Side-chain replacements in a minibinder against a YlxR family protein

The surface that the binder covers on the YlxR family protein of Gleimia hominis is made up of beta strands, neighbouring helical segments and the loops around them. It presents a mixture of hydrophobic, polar and charged side chains.

Target sequence: MSPVYTDRNVPVRTCVGCRRRKPASDMVRYVWDASAQTVVLDSARKRPGRGAWMCDDPKCQQRAERTRAFNRAFRL

Starting sequence of the 82-residue minibinder: GEEKLRLVSIRYDKESNTLFLRFRDENGRLALIMLPIPFSPAVKKVIEELRKKFEKPLTIDEILRILKEERKEVEKIIEKLQ

Modelled complex:
């Protein structure tokens, strides 16, 4: 398994924006949709593929844009 | 029905050749969608067309369908310029 689980079986992920580790429940999952050639949110957590995770925070979005975090996460 | 997203902003970054679209869901959560698009004079028109198409809240699948169609149209325009 890729995620690190806490004592209460809540997966912990690293935010691609701020780089802090947080419960996945506090973040939004993103995937690469090859047919649309886009990085897209996966709020229902049902889309296939490798996920990238980011806080619901404008500062995290801005940092991810500036650092091209999704390009690195999805090898774009 | 399905969760709807409302467009907040569209921004094109020339340095990364990427269109960044910010949405909010029904709970106010911020969401990002990014679309790599080569820079061209047509980018401004693309943004205007997307604002019209995203005027009302839409599901993520509807949004992806629109973006896929728009990307195909941009590719046709670029191909004709060659």
């Amino acid at each position: 398994m890729s995620p690190v689980y806490t004592d209460r079986n809540v997966p912990v992920r690293t935010c691609v924006g701020c780089r802090r580790r947080k419960p996945a429940s506090d973040m939004v999952r993103y995937v690469w949709d090859a047919s649309a050639q886009t990085v897209v949110l996966d709020s229902a957590r049902k889309r296939p593929g490798r996920g990238a995770w980011m806080c619901d925070d404008p500062k995290c979005q801005q940092r991810a844009e500036r650092t091209r975090a999704f390009n690195r996460a999805f090898r774009l | 029905g399905e969760e709807k997203l409302r467009l907040v902003s569209i921004r094109y970054d020339k340095e990364s050749n990427t269109l960044f679209l910010r949405f909010r869901d029904e709970n106010g959560r911020l969401a990002l969608i990014m679309l790599p698009i080569p820079f061209s004079p047509a980018v401004k028109k693309v943004i205007e067309e997307l604002r019209k198409k995203f005027e009302k809240p839409l599901t993520i699948d509807e949004i992806l369908r629109i973006l896929k169609e728009e990307r195909k149209e941009v590719e046709k325009i670029i191909e004709k310029l060659q």

All structures and changes in binding described here are computed, not measured. Each variant is made from the baseline, meaning the best design so far, and compared with it. The first baseline is the starting design, which has no reliably predicted position on the target.

With E15V, L32Q and L64R in the binder, predicted affinity falls. The replacements lie in a loop, the third strand and the second helix, respectively. Neither this variant nor the baseline can be placed reliably, so contacts cannot explain the loss, and the replacements are dropped.

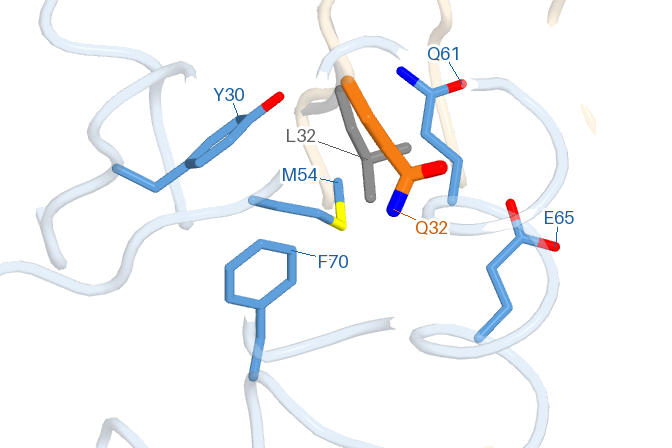
Binder replacement L32Q, with the old side chain in gray and the new one in orange, is shown near target Y30, M54 and F70 in blue. Dashes in these pictures mark polar contacts in a single prediction; the discussion ignores those that don't recur across predictions.

L64F alone is expected to hurt. It puts a larger, aromatic side chain on the second helix, but the complex is still too uncertain to suggest a cause. The starting design remains the baseline.

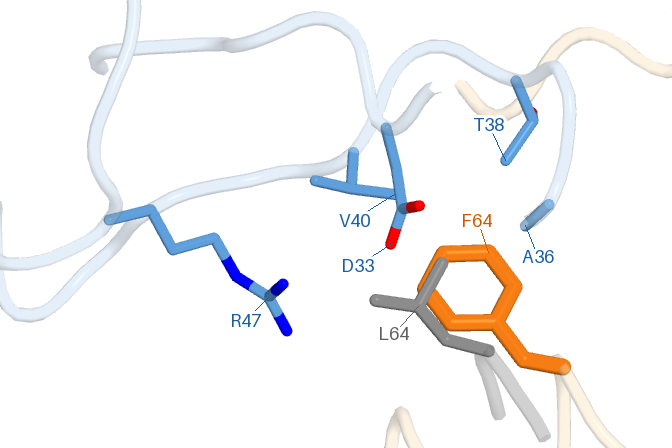
Binder replacement L64F is shown with target A36, T38 and V40.

M34Q, in the third strand, makes predicted binding stronger. The binder now takes a defined position, in which its Q34 forms a backbone-to-backbone hydrogen bond with target V39, lies against target V39 and F70, and hydrogen bonds to target N71. An amide may suit this partly polar site better than methionine does, although there are no reliable earlier contacts to compare. M34Q is carried forward.

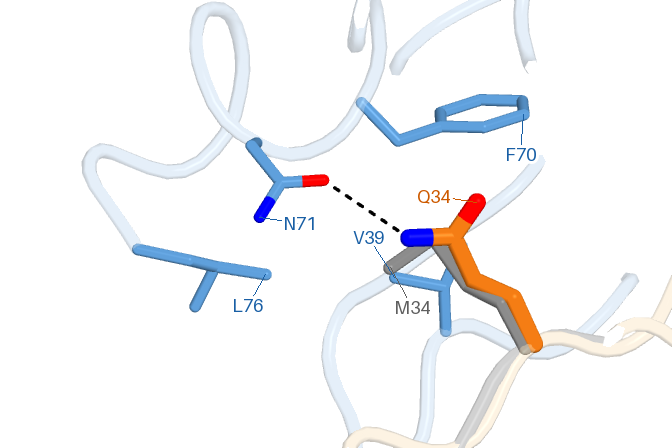
Binder replacement M34Q is shown with target V39, F70, N71 and L76.

P36L, further along the same strand, gives a large predicted gain. The proline only grazes target W32 and Q37, whereas the leucine rests against target W32 and L76 and forms a backbone hydrogen bond with target Q37. Proline lacks a backbone NH and fits poorly in a strand, so its removal probably improves pairing with the target strand. Elsewhere, binder D13 gains a salt bridge to target R68 and binder T18 a hydrogen bond to target N71, while the backbone of binder L32 loses its bond to target Y30. This variant becomes the baseline.

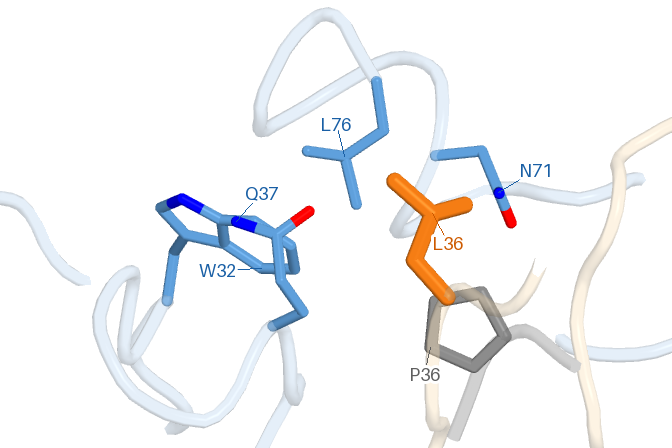
Binder replacement P36L is shown with target W32, Q37 and L76.

D13V, F20W and D61N together make predicted binding much weaker. In the baseline, binder D13 in the first strand and D61 in the second helix form salt bridges with target R68 and R47, respectively, and binder F20 in the second strand lies against target E65. The variant has no dependable placement and is set aside. The lost charges or the bulkier ring could each be responsible.

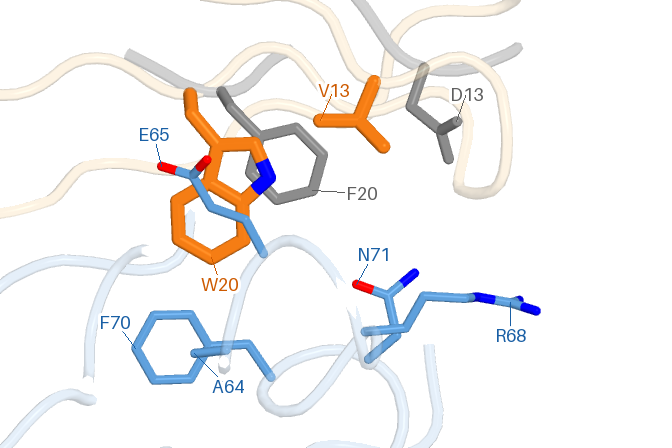
Binder replacements F20W and D13V are shown with target E65, R68 and N71.

With the loop replacement S16E, predicted affinity falls sharply. Like the serine, the glutamate contacts target R68, and it adds a salt bridge to it. However, the neighbouring binder E15 loses both its salt bridge and its packing with that arginine. With binder D13 also nearby, another acid may simply compete for the same partner and crowd the loop with negative charge. The baseline is unchanged.

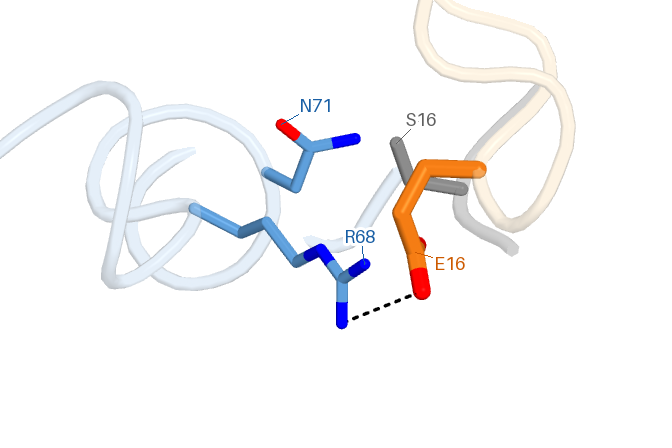
Binder replacement S16E is shown with target R68 and N71.

The variant carrying L5Q, S16A and T18N is expected to be a stronger binder. Binder loop position 5 gives up a marginal contact with target L41. Binder A16 still lies against target R68, and N18 in the second strand keeps the threonine's hydrogen bond to target N71. Further away, binder K68 gains a salt bridge to target D33 and binder R71 a hydrogen bond to the backbone of target A36, while some packing is lost. The local contacts do not single out a cause, and all three replacements are kept.

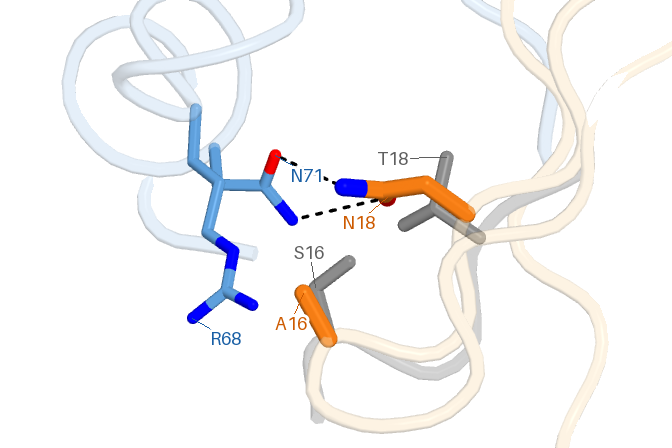
Binder replacements S16A and T18N are shown with target R68 and N71.

Predicted affinity rises with A16K, R22Y and A31G. In the second strand, binder R22 has a hydrogen bond to target Q61 and a salt bridge to target E65; the tyrosine instead lies against Q61 and hydrogen bonds to E65. In the third strand, binder position 31 trades contact with target L41 for a backbone hydrogen bond to target Q61. Binder K16 stays against target R68. Binder R29 and L30 gain contact with target D56, and L30 with target D57, although L30 loses its own bond to Q61. The strand may be settling more favourably against this part of the target, but no replacement can be credited alone. All three enter the baseline.

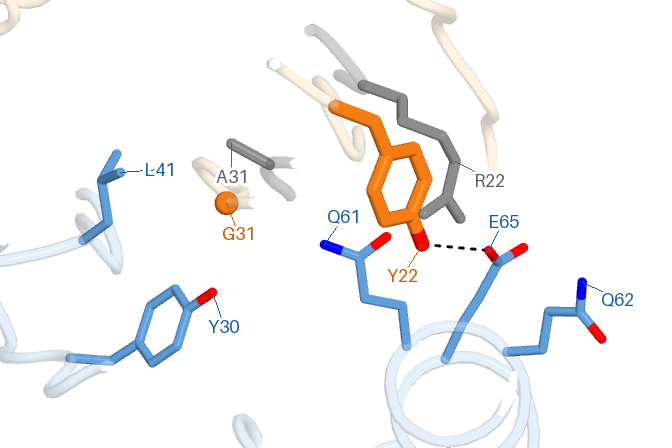
Binder replacements R22Y and A31G are shown with target L41, Q61 and E65.

R29M, Q34N and L35R, all in the third strand, produce a large predicted loss. In the baseline, binder R29 contacts target D56, binder Q34 spans target V39 and N71, and binder L35 covers target T38. The variant cannot be placed with confidence and is not kept. Plausible causes include removing a positive charge beside an acidic loop, shortening the amide and putting a charge where leucine packed.

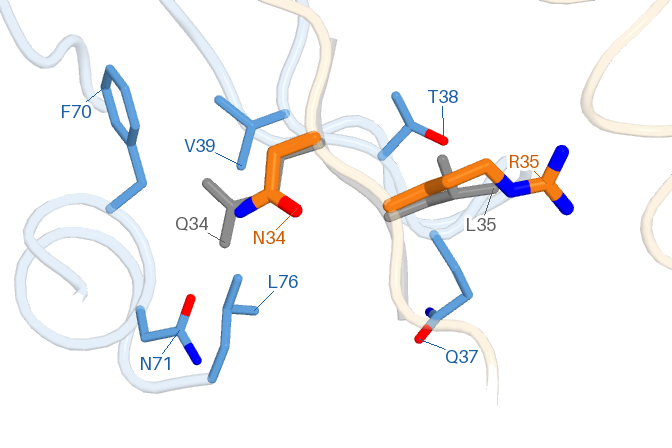
Binder replacements Q34N and L35R are shown with target T38, V39 and N71.

L67N, in the second helix, is expected to hurt considerably. The leucine only brushes target T38 and the asparagine makes no lasting contact, yet the binder shifts. Its E15 and K16 lose their hold on target R68, and its N18 loses the bond to target N71. The leucine may support the binder's own fold, which would explain such distant effects. It stays in the baseline.

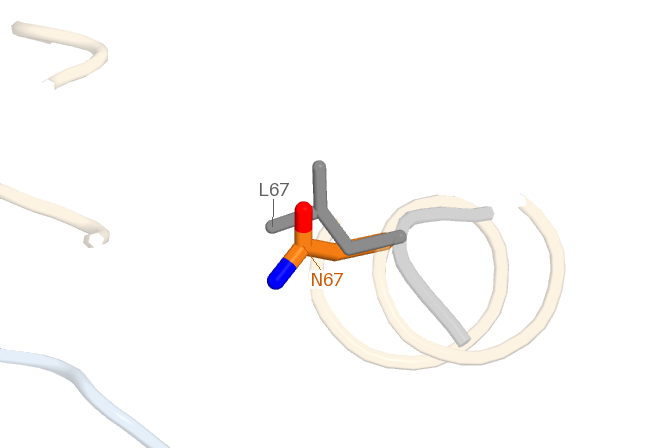
Binder replacement L67N is shown with the old binder laid onto the new pose and no target residue close enough to draw.

L30H, I33M and Q34L leave predicted affinity about the same. Along the third strand, binder H30 keeps the leucine's contacts with target D56 and P58 but not D57 or Q61, and binder M33 keeps target V40 and L41 but not T38. Binder L34 retains the backbone pairing with target V39 without the hydrogen bond to target N71, so that bond appears dispensable in this setting. New contacts, including binder L32 with target M54, may offset the losses. The variant is not adopted.

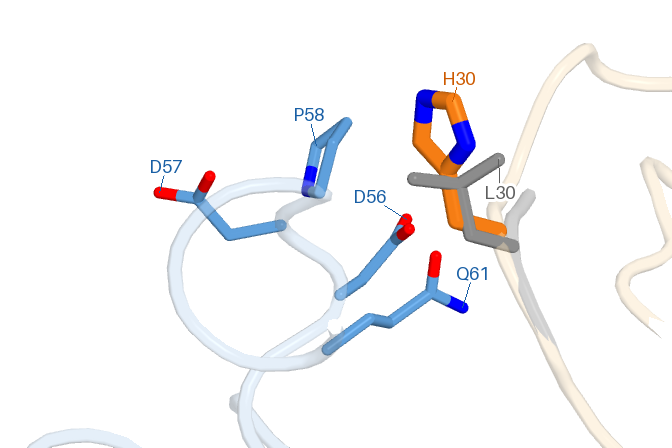
Binder replacement L30H is shown with target D56, D57, P58 and Q61.

With G1E, L30N and L32Y, predicted binding is far weaker. Binder position 1 has no stable target contact in either form. Binder N30 keeps target P58 and bonds through its backbone to target Q61, but loses the leucine's contacts with target D56 and D57. Binder Y32 reaches target M54 and Q61 as well as Y30 and F70, but lacks the leucine's backbone hydrogen bonds to target Y30 and L41. Disturbed strand pairing may outweigh the added packing, and the baseline stands.

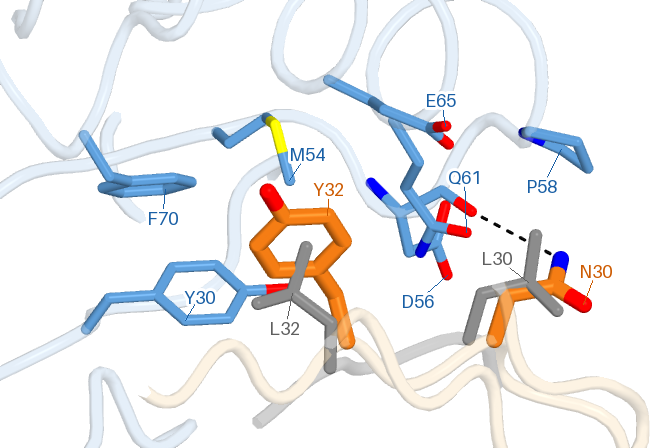
Binder replacements L32Y and L30N are shown with target Y30, M54, D56, P58, Q61 and F70.

E2F, F20H and L30A yield what is expected to be a much weaker binder. Binder loop residue E2 has no regular target partner, whereas binder F20 lies against target E65 and binder L30 spreads over target D56, D57, P58 and Q61. Alanine could cover little of that patch, but the variant's position is uncertain and the effects cannot be separated. None of the replacements is retained.

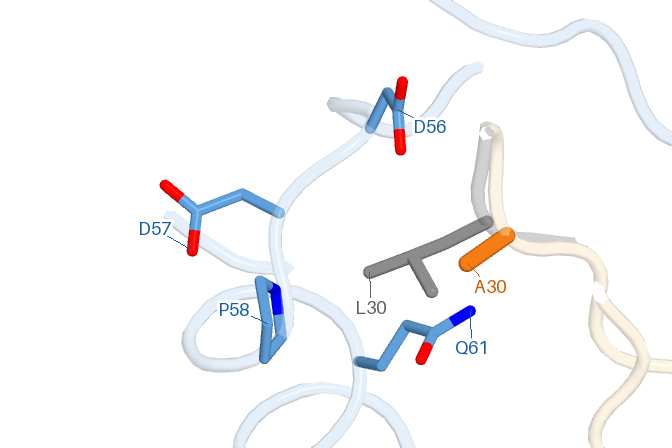
Binder replacement L30A is shown with target D56, D57, P58 and Q61, with the variant laid onto the earlier design's pose.

For R29S, L32V and Q34F, predicted affinity falls steeply. Binder S29 hydrogen bonds to target D56 where the arginine lay against it, and binder V32 keeps the leucine's partners. Binder F34 stays paired with target V39 and reaches target F70 and L76, but cannot make the glutamine's bond to target N71. Binder L30 also loses its packing with target D56 and D57, and binder G31 its bond to target Q61, which suggests that this end of the strand loosens. The variant is discarded.

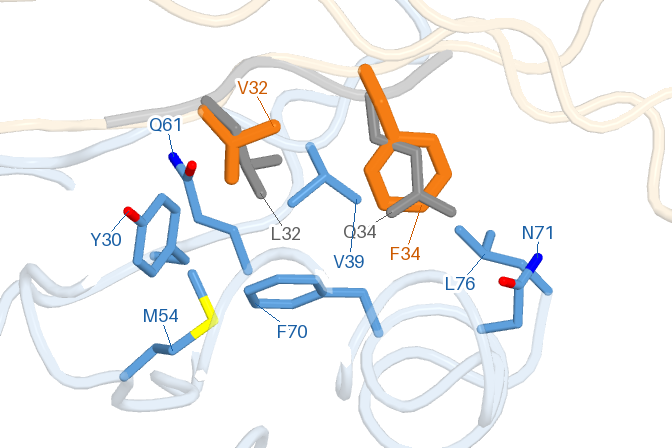
Binder replacements L32V and Q34F are shown with target Y30, V39, F70, N71 and L76.

L32W on its own brings a predicted loss. The tryptophan preserves the leucine's backbone hydrogen bonds and packing, and adds contacts with target M54, Q61, A64 and E65. Its neighbours give way, however: binder Y22 and G31 lose their interactions with target Q61, and binder L30 parts from target D57. The large ring probably displaces them, and the baseline keeps leucine.

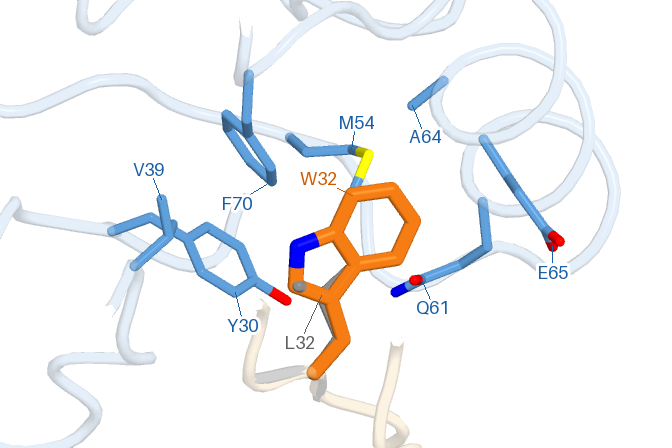
Binder replacement L32W is shown with target Y30, M54, Q61, E65 and F70.

D61W makes predicted binding weaker. The aspartate's salt bridge from the second helix to target R47 gives way to a glancing contact, and binder L64 loses touch with target A36. Binder L30 and G31 also lose contacts. A negative charge appears to suit this arginine better than an aromatic ring does, and the aspartate is retained.

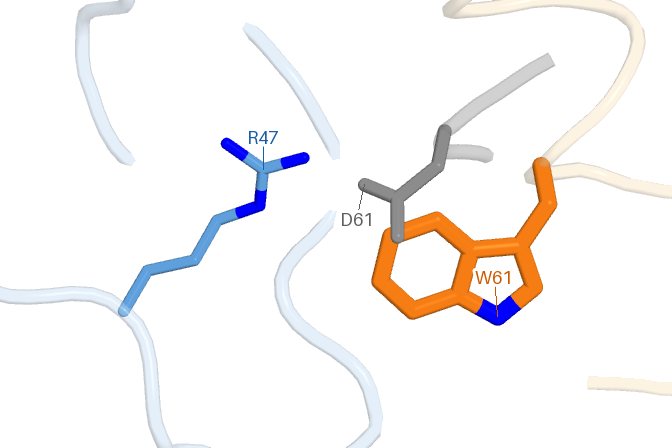
Binder replacement D61W is shown with target R47.

G1Q has essentially no effect on predicted binding. Neither residue at the binder's N terminus holds a contact with the target, and a new salt bridge between binder E2 and target R47 brings no evident benefit. The baseline does not change.

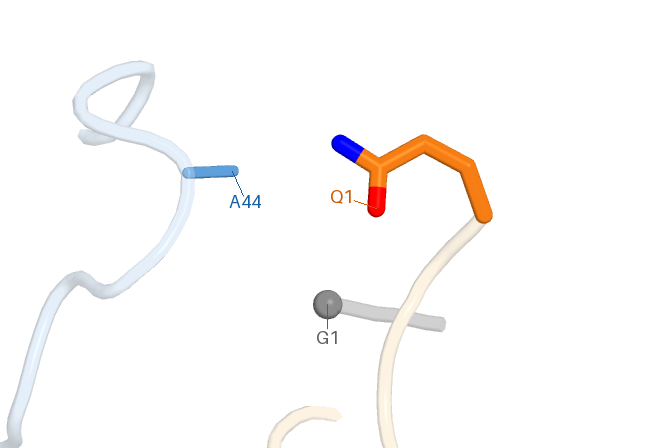
Binder replacement G1Q is shown with target A44, with the old binder laid onto the new pose.

The best design overall carries L5Q, S16K, T18N, R22Y, A31G, M34Q and P36L. Its interface is modelled with confidence, and its predicted binding is far stronger than that of the starting design.

Final sequence: GEEKQRLVSIRYDKEKNNLFLYFRDENGRLGLIQLLIPFSPAVKKVIEELRKKFEKPLTIDEILRILKEERKEVEKIIEKLQ

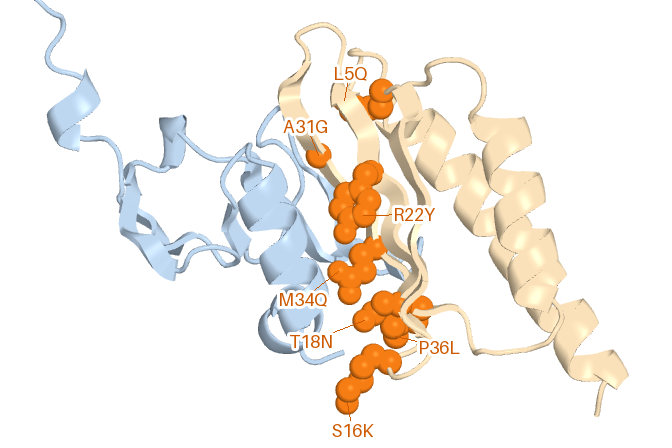
The whole final complex is shown with the target in pale blue, the binder in pale orange and the side chains that differ from the start as orange spheres.

The predictions favor a binder whose third strand pairs with the target, through backbone hydrogen bonds from binder L32 to target L41 and from binder Q34 to target V39. Medium-sized hydrophobic side chains line this strand: binder L30 covers target D56 to P58, binder L32 meets target Y30 and F70, and binder I33 and L35 lie along the target strand. Glutamine is favored over methionine at binder position 34, although leucine is tolerated in one combination. Leucine is strongly favored over proline at binder position 36, even though its direct contacts do not persist in the final model.

Around this strand, the predictions favor complementary polar groups. Binder D13 and E15 pair with target R68, binder D61 with target R47 and binder R11 with target E65, while binder Y22 and N18 hydrogen bond to target E65 and N71. On the second helix, hydrophobic I60 and L64 cover target L41, V40 and A36, and the binder's K68 and R71 bond to target S35 to Q37. The single replacements argue against an extra acid at binder position 16, a bulky ring at 32, tryptophan in place of the acid at 61 and a polar residue at 67. Added contacts at one position are not expected to help when they cost its neighbours theirs.